Substitutions in a minibinder against an oxidized purine nucleoside triphosphate hydrolase

The target is a bacterial oxidized purine nucleoside triphosphate hydrolase, or possibly one domain of it. Its binding site spanned a face formed largely by strands and extended to neighboring loops and helices.

Target sequence: MLLIEKKRGLGQGKVNGPGGRIEPGETAEQAAIRETQEEVGITPTGVEWAGELSFQFRDGYALHCAVYRASGWHGELIETDEAKPFWMGTGEIPYERMWADDSYWLPKLLAGEKFRGWFEFDGDRMEWSKMEKA

Starting 73-residue binder: MRLREALESGDPELRRLAYRLSDIVYRSPSAEEAFAEFFAYYESEGTGISEETARELFREYGRLFDDRRARLQ

Predicted complex (target, then binder):
């Protein structure tokens, strides 16, 4: 599994997958591919929708995230100002370095199960979660 | 009203409304289109849920349009 150490922005200092905001005129899939290219230099292939996540923070901030899975890629990984990429075995995912929601949906993604998740956070502390099959 | 309260409500009409709103927000390109679709649904259902409650629910869930993201795993 490809992961990144986030160097800036939301989740700085944590481990994530590549991603970012959907730009005007883009589909969610196009944004996932573009952000991967920008952050770590590769073009993912065999991209399929895997699920969706909704987040509400105690300070009123909210975001929605579409999640995709890739079966392959082109190009070579690079480290950028935004991210340091690394490969990790699926049995060795460093959940303690990630947002708390990831342990709820990453196992489903790896099993090929589509999911919907809703989460409430106070800062980086998850206060509530709900998972359903999509 | 918070999404948690609606999604875990003991009132099945409120839960159904919250799940439908979630679907609409996911599919809609804008908050304006989501609002129109959600309230058309709300009016057609004839629920016992007050319009005030439906508006509060939309206000809370509509904030998801402020930050739309995509991730690759």
């Amino acid at each position: 599994m490809l992961l990144i150490e986030k160097k800036r922005g939301l989740g700085q200092g944590k481990v994530n997958g590549p991603g970012g905001r959907i730009e005007p005129g883009e589909t969610a899939e196009q944004a996932a591919i573009r952000e991967t290219q920008e952050e770590v230099g590769i073009t993912p292939t065999g991209v399929e929708w895997a699920g969706e996540l909704s987040f509400q923070f105690r300070d009123g901030y909210a975001l929605h995230c579409a999640v995709y899975r890739a079966s392959g890629w082109h190009g070579e990984l690079i480290e950028t100002d935004e991210a340091k990429p690394f490969w990790m075995g699926t049995g060795e995912i460093p959940y303690e370095r990630m947002w708390a929601d990831d342990s709820y949906w990453l196992p489903k993604l790896l099993a090929g199960e589509k999911f919907r998740g809703w989460f409430e956070f106070d800062g980086d502390r998850m206060e509530w979660s709900k998972m359903e099959k999509a | 009203m918070r999404l948690r309260e609606a999604l875990e409500s003991g009132d099945p009409e409120l839960r159904r409304l919250a799940y439908r709103l979630s679907d609409i927000v996911y599919r809609s390109p804008s908050a304006e289109e989501a609002f129109a679709e959600f309230f058309a649904y709300y009016e057609s259902e004839g629920t016992g849920i007050s319009e005030e409650t439906a508006r509060e629910l939309f206000r809370e869930y509509g904030r998801l349009f402020d930050d739309r993201r995509a991730r690759l795993q």

The binder's first, second and fourth helices met target strands around S54, H64 and W118. Its terminal strand, residues 68 to 73, formed backbone hydrogen bonds with the target's P18 to I22 and H64 to A70 stretches. All structures and binding effects here were computed, not measured in a laboratory. Each round's substitutions were made in the current lead, the best design up to that point.

Round 1. The R4L/R63A variant was scored against the starting design, and its predicted binding was much worse. In the first helix, leucine stayed against target E120 and W128 but lacked arginine's salt bridge to E120. In the fourth, alanine lost the hydrogen bond to the backbone of target G60. Either loss could have mattered, and neither substitution was kept.

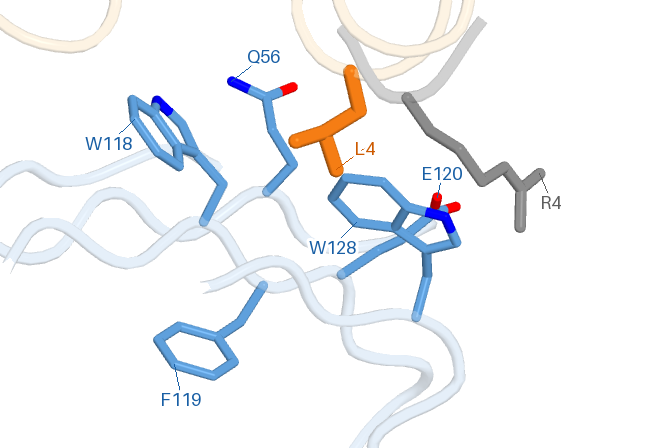
R4L with target Q56, E120 and W128, showing the old side chain in gray, the new one in orange and target residues in blue. Each close-up shows one of several predicted models, with close polar atoms joined by dashes; some don't hold up in repeat predictions, and the text doesn't count them.

Round 2. When E8D/A70V was introduced, predicted binding improved, making this the current lead. In the first helix, aspartate kept the hydrogen bond to target W128 and added a salt bridge to K130. On the terminal strand, valine faced the same target residues as alanine (I22, A28, A31 and A32), plausibly filling this nonpolar space better. Their separate contributions were unresolved.

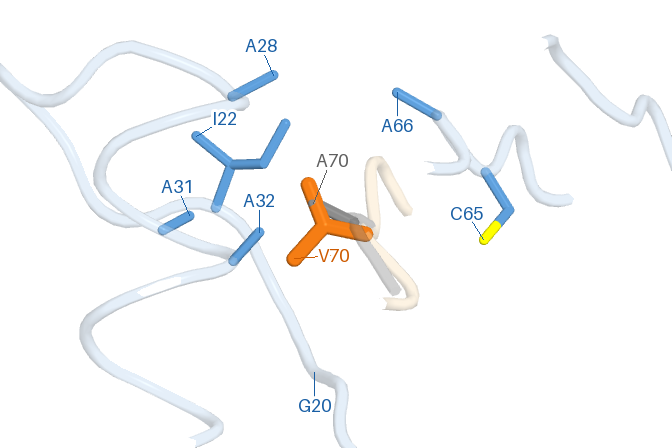
A70V with target I22, A28, A31 and A32.

Round 3. The D67L variant fell far short of the current lead in modelled binding and was dropped. Binder D67, in the loop before the terminal strand, had formed a salt bridge with target R21 and a hydrogen bond with target Y61. Leucine can make neither side-chain interaction, which may explain why no reliable bound arrangement emerged.

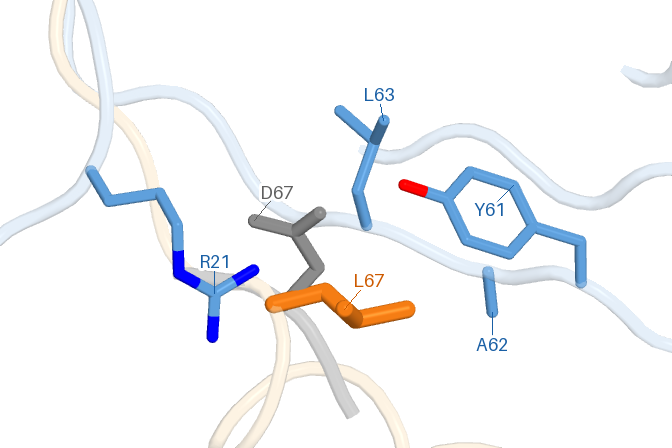
D67L with target R21, Y61 and L63.

Round 4. R68L/Q73E was scored next and rejected, its predicted binding much poorer. Leucine preserved the strand's contacts with target I22 and H64. At the binder's tip, glutamate lost glutamine's hydrogen bonds to the backbones of target L2 and A70, while gaining one to G17. A charge among target L106 and L109 may have been costly, though Q73E was not tested alone.

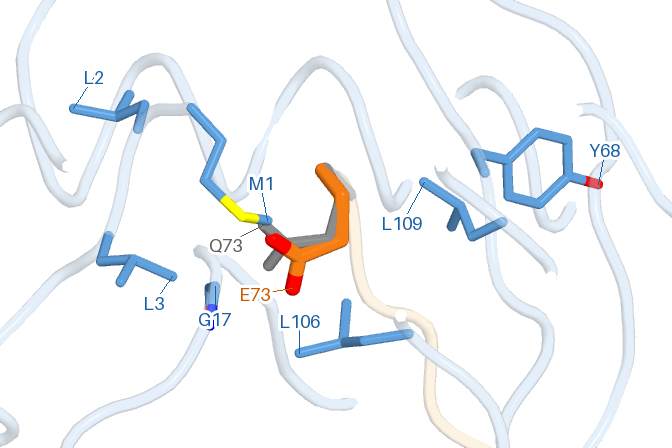
Q73E with target L2, G17, L106 and L109.

Round 5. Introducing L64D sharply weakened predicted binding, so the current lead stood. From the fourth helix, leucine had rested against target S54, A62 and L63, whereas aspartate held no lasting contact. Binder F65 moved against S54 and A62 instead. This largely uncharged patch apparently offered little to repay stripping water from a carboxylate.

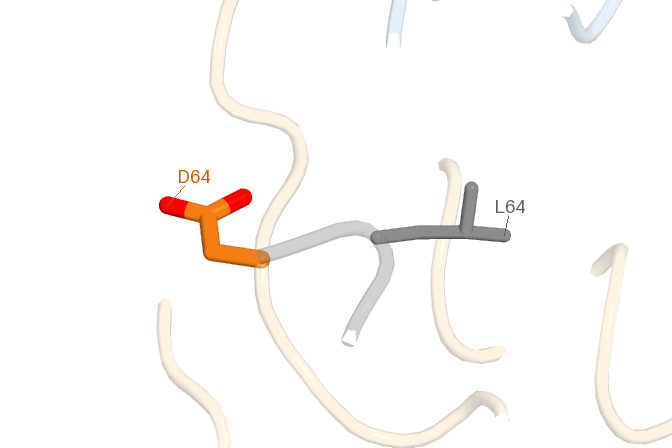
L64D, with the old binder laid onto the new pose and no target residue near enough to draw.

Round 6. R4I/R69S badly underperformed the current lead in computed binding and was discarded. Isoleucine gave up the salt bridge to target E120, as leucine had. Serine preserved the strand's backbone bonds to target H64 and A66, but was too short to lie along L10, G20 and R21 as arginine had. Both changes were plausible contributors.

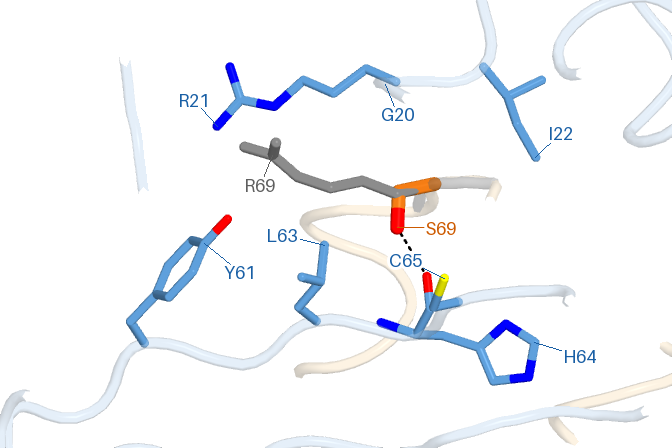
R69S with target G20, R21 and H64.

Round 7. The D67T/R69K variant's predicted binding was judged worse, and it was not kept. Threonine remained against target R21, Y61 and L63 without aspartate's salt bridge or side-chain hydrogen bond. Lysine still touched target G20 and R21 but no longer L10. The decline was smaller than with D67L, perhaps because a small polar residue suited this loop better than leucine.

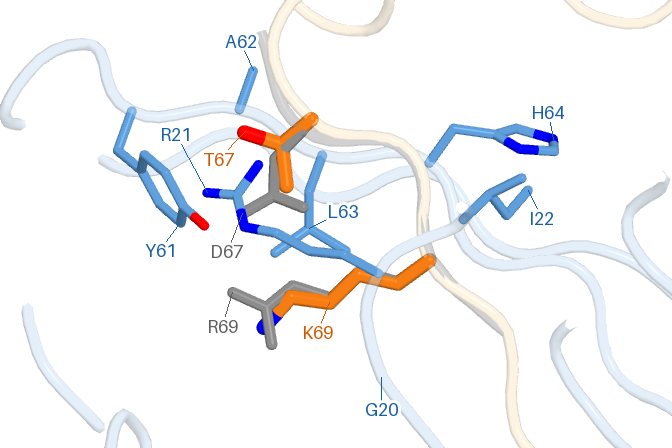
D67T/R69K with target G20, R21, Y61 and L63.

Round 8. With Y26L/L64R, predicted binding dropped steeply, leaving the current lead in place. In the second helix, leucine kept contact with target E52 and H64 but lost tyrosine's hydrogen bond and contact with W49. Arginine at 64 formed a hydrogen bond to target S54, yet put a charge beside A62 and L63. That bond was not enough to rescue the pair.

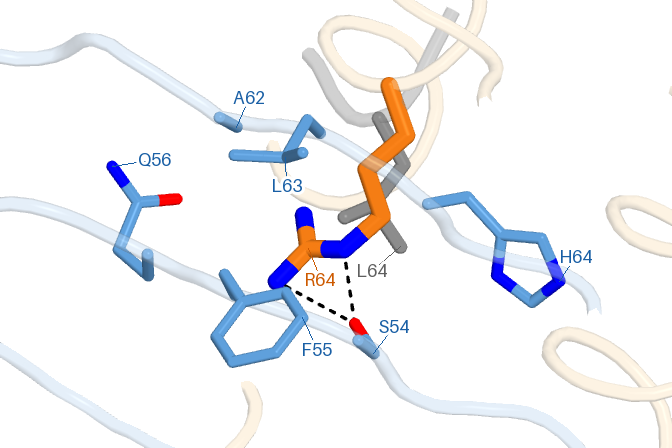
L64R with target S54, A62, L63 and H64.

Round 9. Y19M/V70R ranked far below the current lead in predicted binding and was set aside. The complex could not be modelled with confidence. Methionine removed the second-helix hydroxyl that had bonded to target E132, while arginine brought a long, charged chain to valine's nonpolar niche beside target I22, A28 and A32. Crowding there was a plausible but unisolated cause.

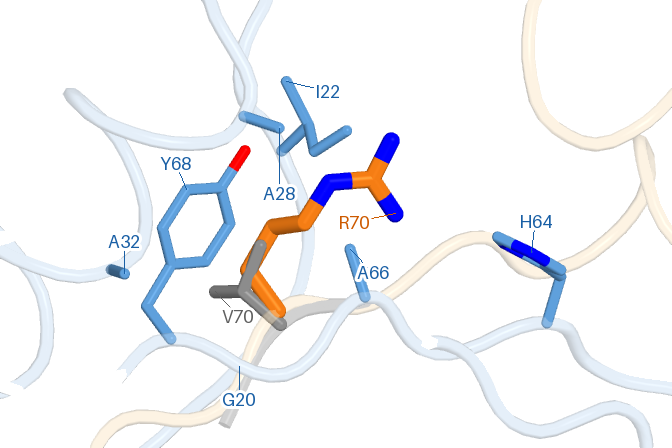
V70R with target I22, A28 and A32.

Round 10. R69F was assessed alone and rejected, with much worse predicted binding. Phenylalanine kept the backbone bonds and added contact with target L63 and C65, but lost L10. Neighboring binder residues D67 and R68 also lost contact with target L63 and H64, respectively. Although arginine had sat near the like-charged target R21, its long, flexible shape apparently fitted better than a ring.

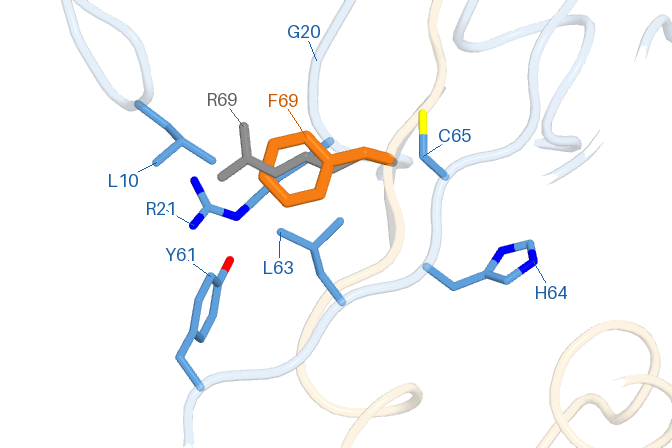
R69F with target L10, R21, L63 and C65.

Round 11. When D67L/R71T was introduced, predicted binding was greatly weakened, and the variant was dropped. No dependable pose was found. Binder R71 had reached from the terminal strand to target N16 and W105 and formed a salt bridge with D102, which threonine cannot do. Because D67L alone had already been so damaging, the cost of R71T remained unknown.

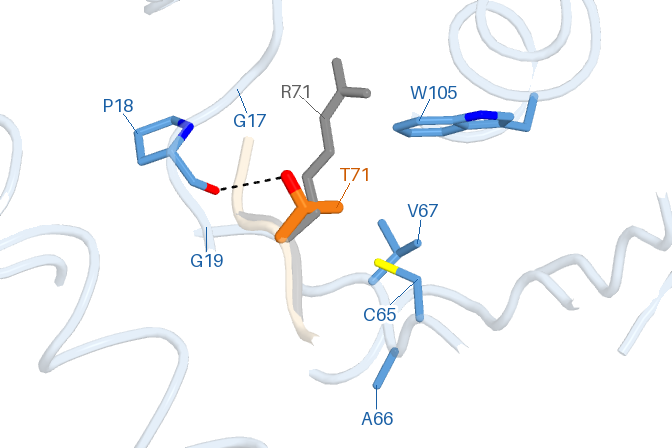
R71T with target G17, V67 and W105.

Round 12. L7A/L64H trailed the current lead by a wide margin in computed binding and was not retained. Its placement on the target was uncertain. Alanine removed most of a first-helix side chain that had touched target W118, W128 and K130, while histidine put a polar ring where leucine had met A62 and L63. Both changes probably reduced nonpolar contact.

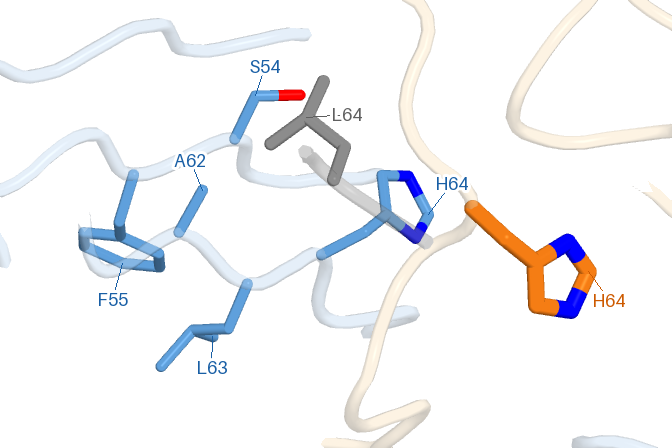
L64H with target S54, A62 and L63, the variant laid onto the earlier design's pose.

Round 13. The E60D variant's predicted binding was judged better, and it became the current lead. Glutamate in the fourth helix had only grazed target Q56, whereas aspartate formed a hydrogen bond with it. Shortening the side chain kept the charge and seemingly positioned the carboxylate better.

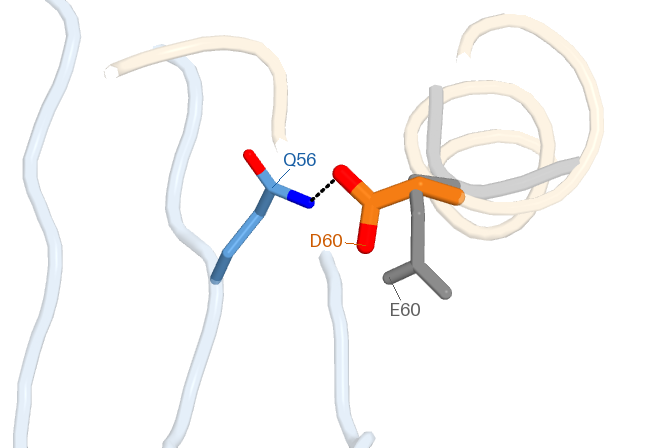
E60D with target Q56.

Round 14. Introducing L7F/Y26F improved predicted binding, and both substitutions were carried forward. F7 added contact with target W128 to that with W118 and K130, as might suit an aromatic ring beside tryptophans. F26 stayed against target E52 and H64 and also reached S54 and R116. Binder R2 gained hydrogen bonds to the backbones of target F57 and R58, while D8 lost its K130 salt bridge. Neither substitution could be credited separately.

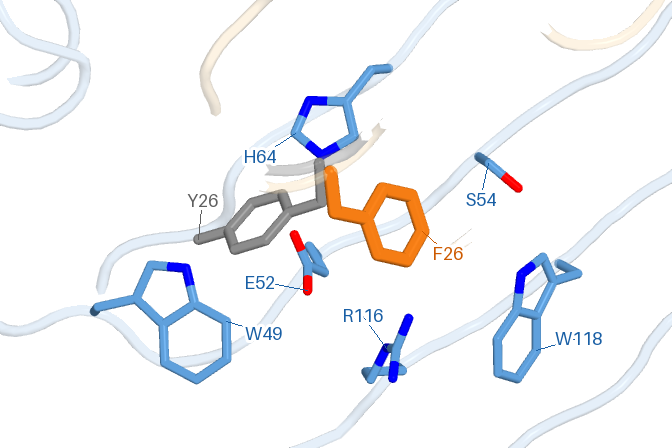
Y26F with target E52, S54, H64 and R116.

Round 15. R2D/Y61Q greatly underperformed the current lead in predicted binding and was discarded. Near the binder's start, aspartate lost arginine's backbone contacts and replaced a salt bridge to target E120 with likely repulsion. In the fourth helix, binder Y61 had bonded to target S54 and leaned on Q56 and W118, but glutamine only brushed Q56.

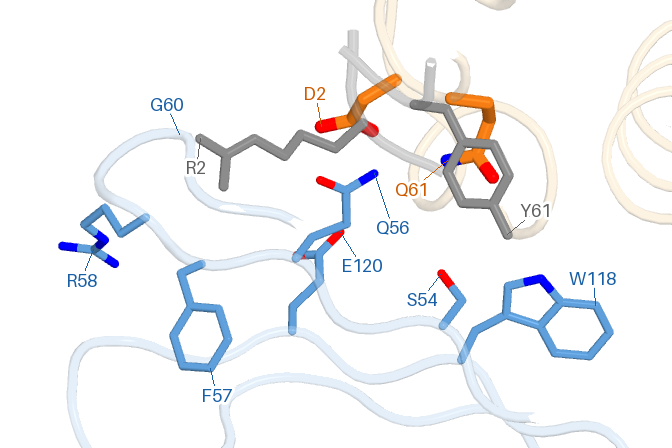
R2D/Y61Q with target S54, Q56, R58, W118 and E120.

Round 16. F26Y/L64Y was scored as much worse in predicted binding, so the current lead remained. Y26 regained its hydrogen bond to target W49 but left S54 and R116. Y64 spread onto target F55 and Q56, while binder Y61 lost its hold on S54. The larger ring may have displaced this neighbor, although the accompanying reversal at 26 left the cause uncertain.

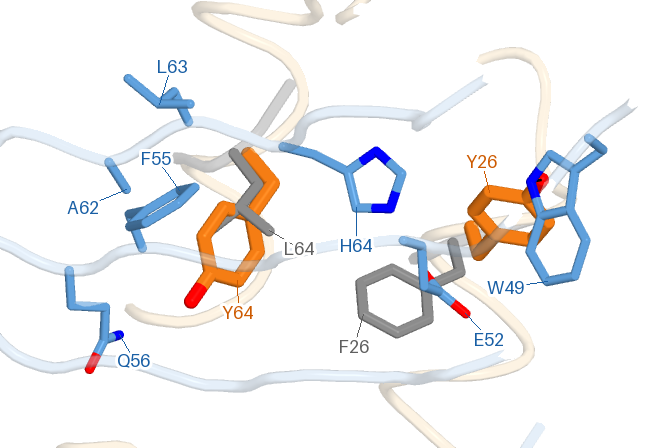
F26Y/L64Y with target W49, F55, Q56 and A62.

Round 17. When Y19F/Y61L was introduced, predicted binding weakened greatly, and the pair was rejected. F19 touched target W118 and E132 but lacked tyrosine's hydrogen bonds to K130 and E132. Leucine at 61 lost target S54 and W118 and scarcely reached Q56. Both tyrosines had combined ring contact with hydrogen bonding, which neither replacement could reproduce.

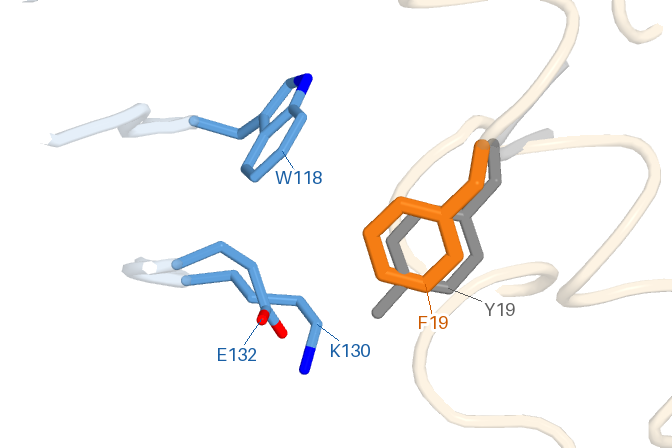
Y19F with target W118, K130 and E132.

The best design came from round 14 and carried L7F/E8D/Y26F/E60D/A70V. Its predicted binding was far better than the starting design's, and its interface was modelled with confidence. D60's hydrogen bond was not evident in this model, so that explanation remained tentative.

Final sequence: MRLREAFDSGDPELRRLAYRLSDIVFRSPSAEEAFAEFFAYYESEGTGISEETARELFRDYGRLFDDRRVRLQ

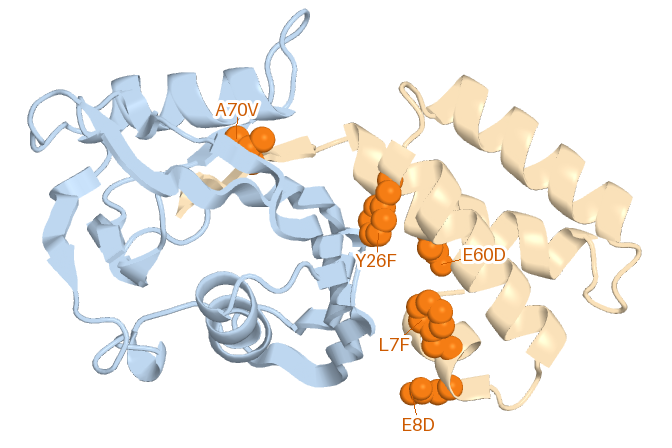
The final complex, with the target in pale blue, the binder in pale orange and side chains that differ from the start as orange spheres.

For this target, the predictions favored a backbone-paired terminal strand supported by closely fitting helices. The clearest evidence, from single substitutions, favored binder L64 against target A62 and L63, D67 beside target R21 and Y61, a long arginine at 69, and the shorter acid at 60.

Paired substitutions suggested a compact nonpolar residue at binder position 70, phenylalanines at 7 and 26, and hydrogen-bonding tyrosines at 19 and 61. They were also consistent with keeping aspartate at 8, neutral glutamine at 73, and arginines at 2 and 4 near target E120. The predictions argued against charge at 64 and, less directly, at 70, against exchanging salt bridges for nonpolar side chains, and against added bulk that disturbs neighboring contacts.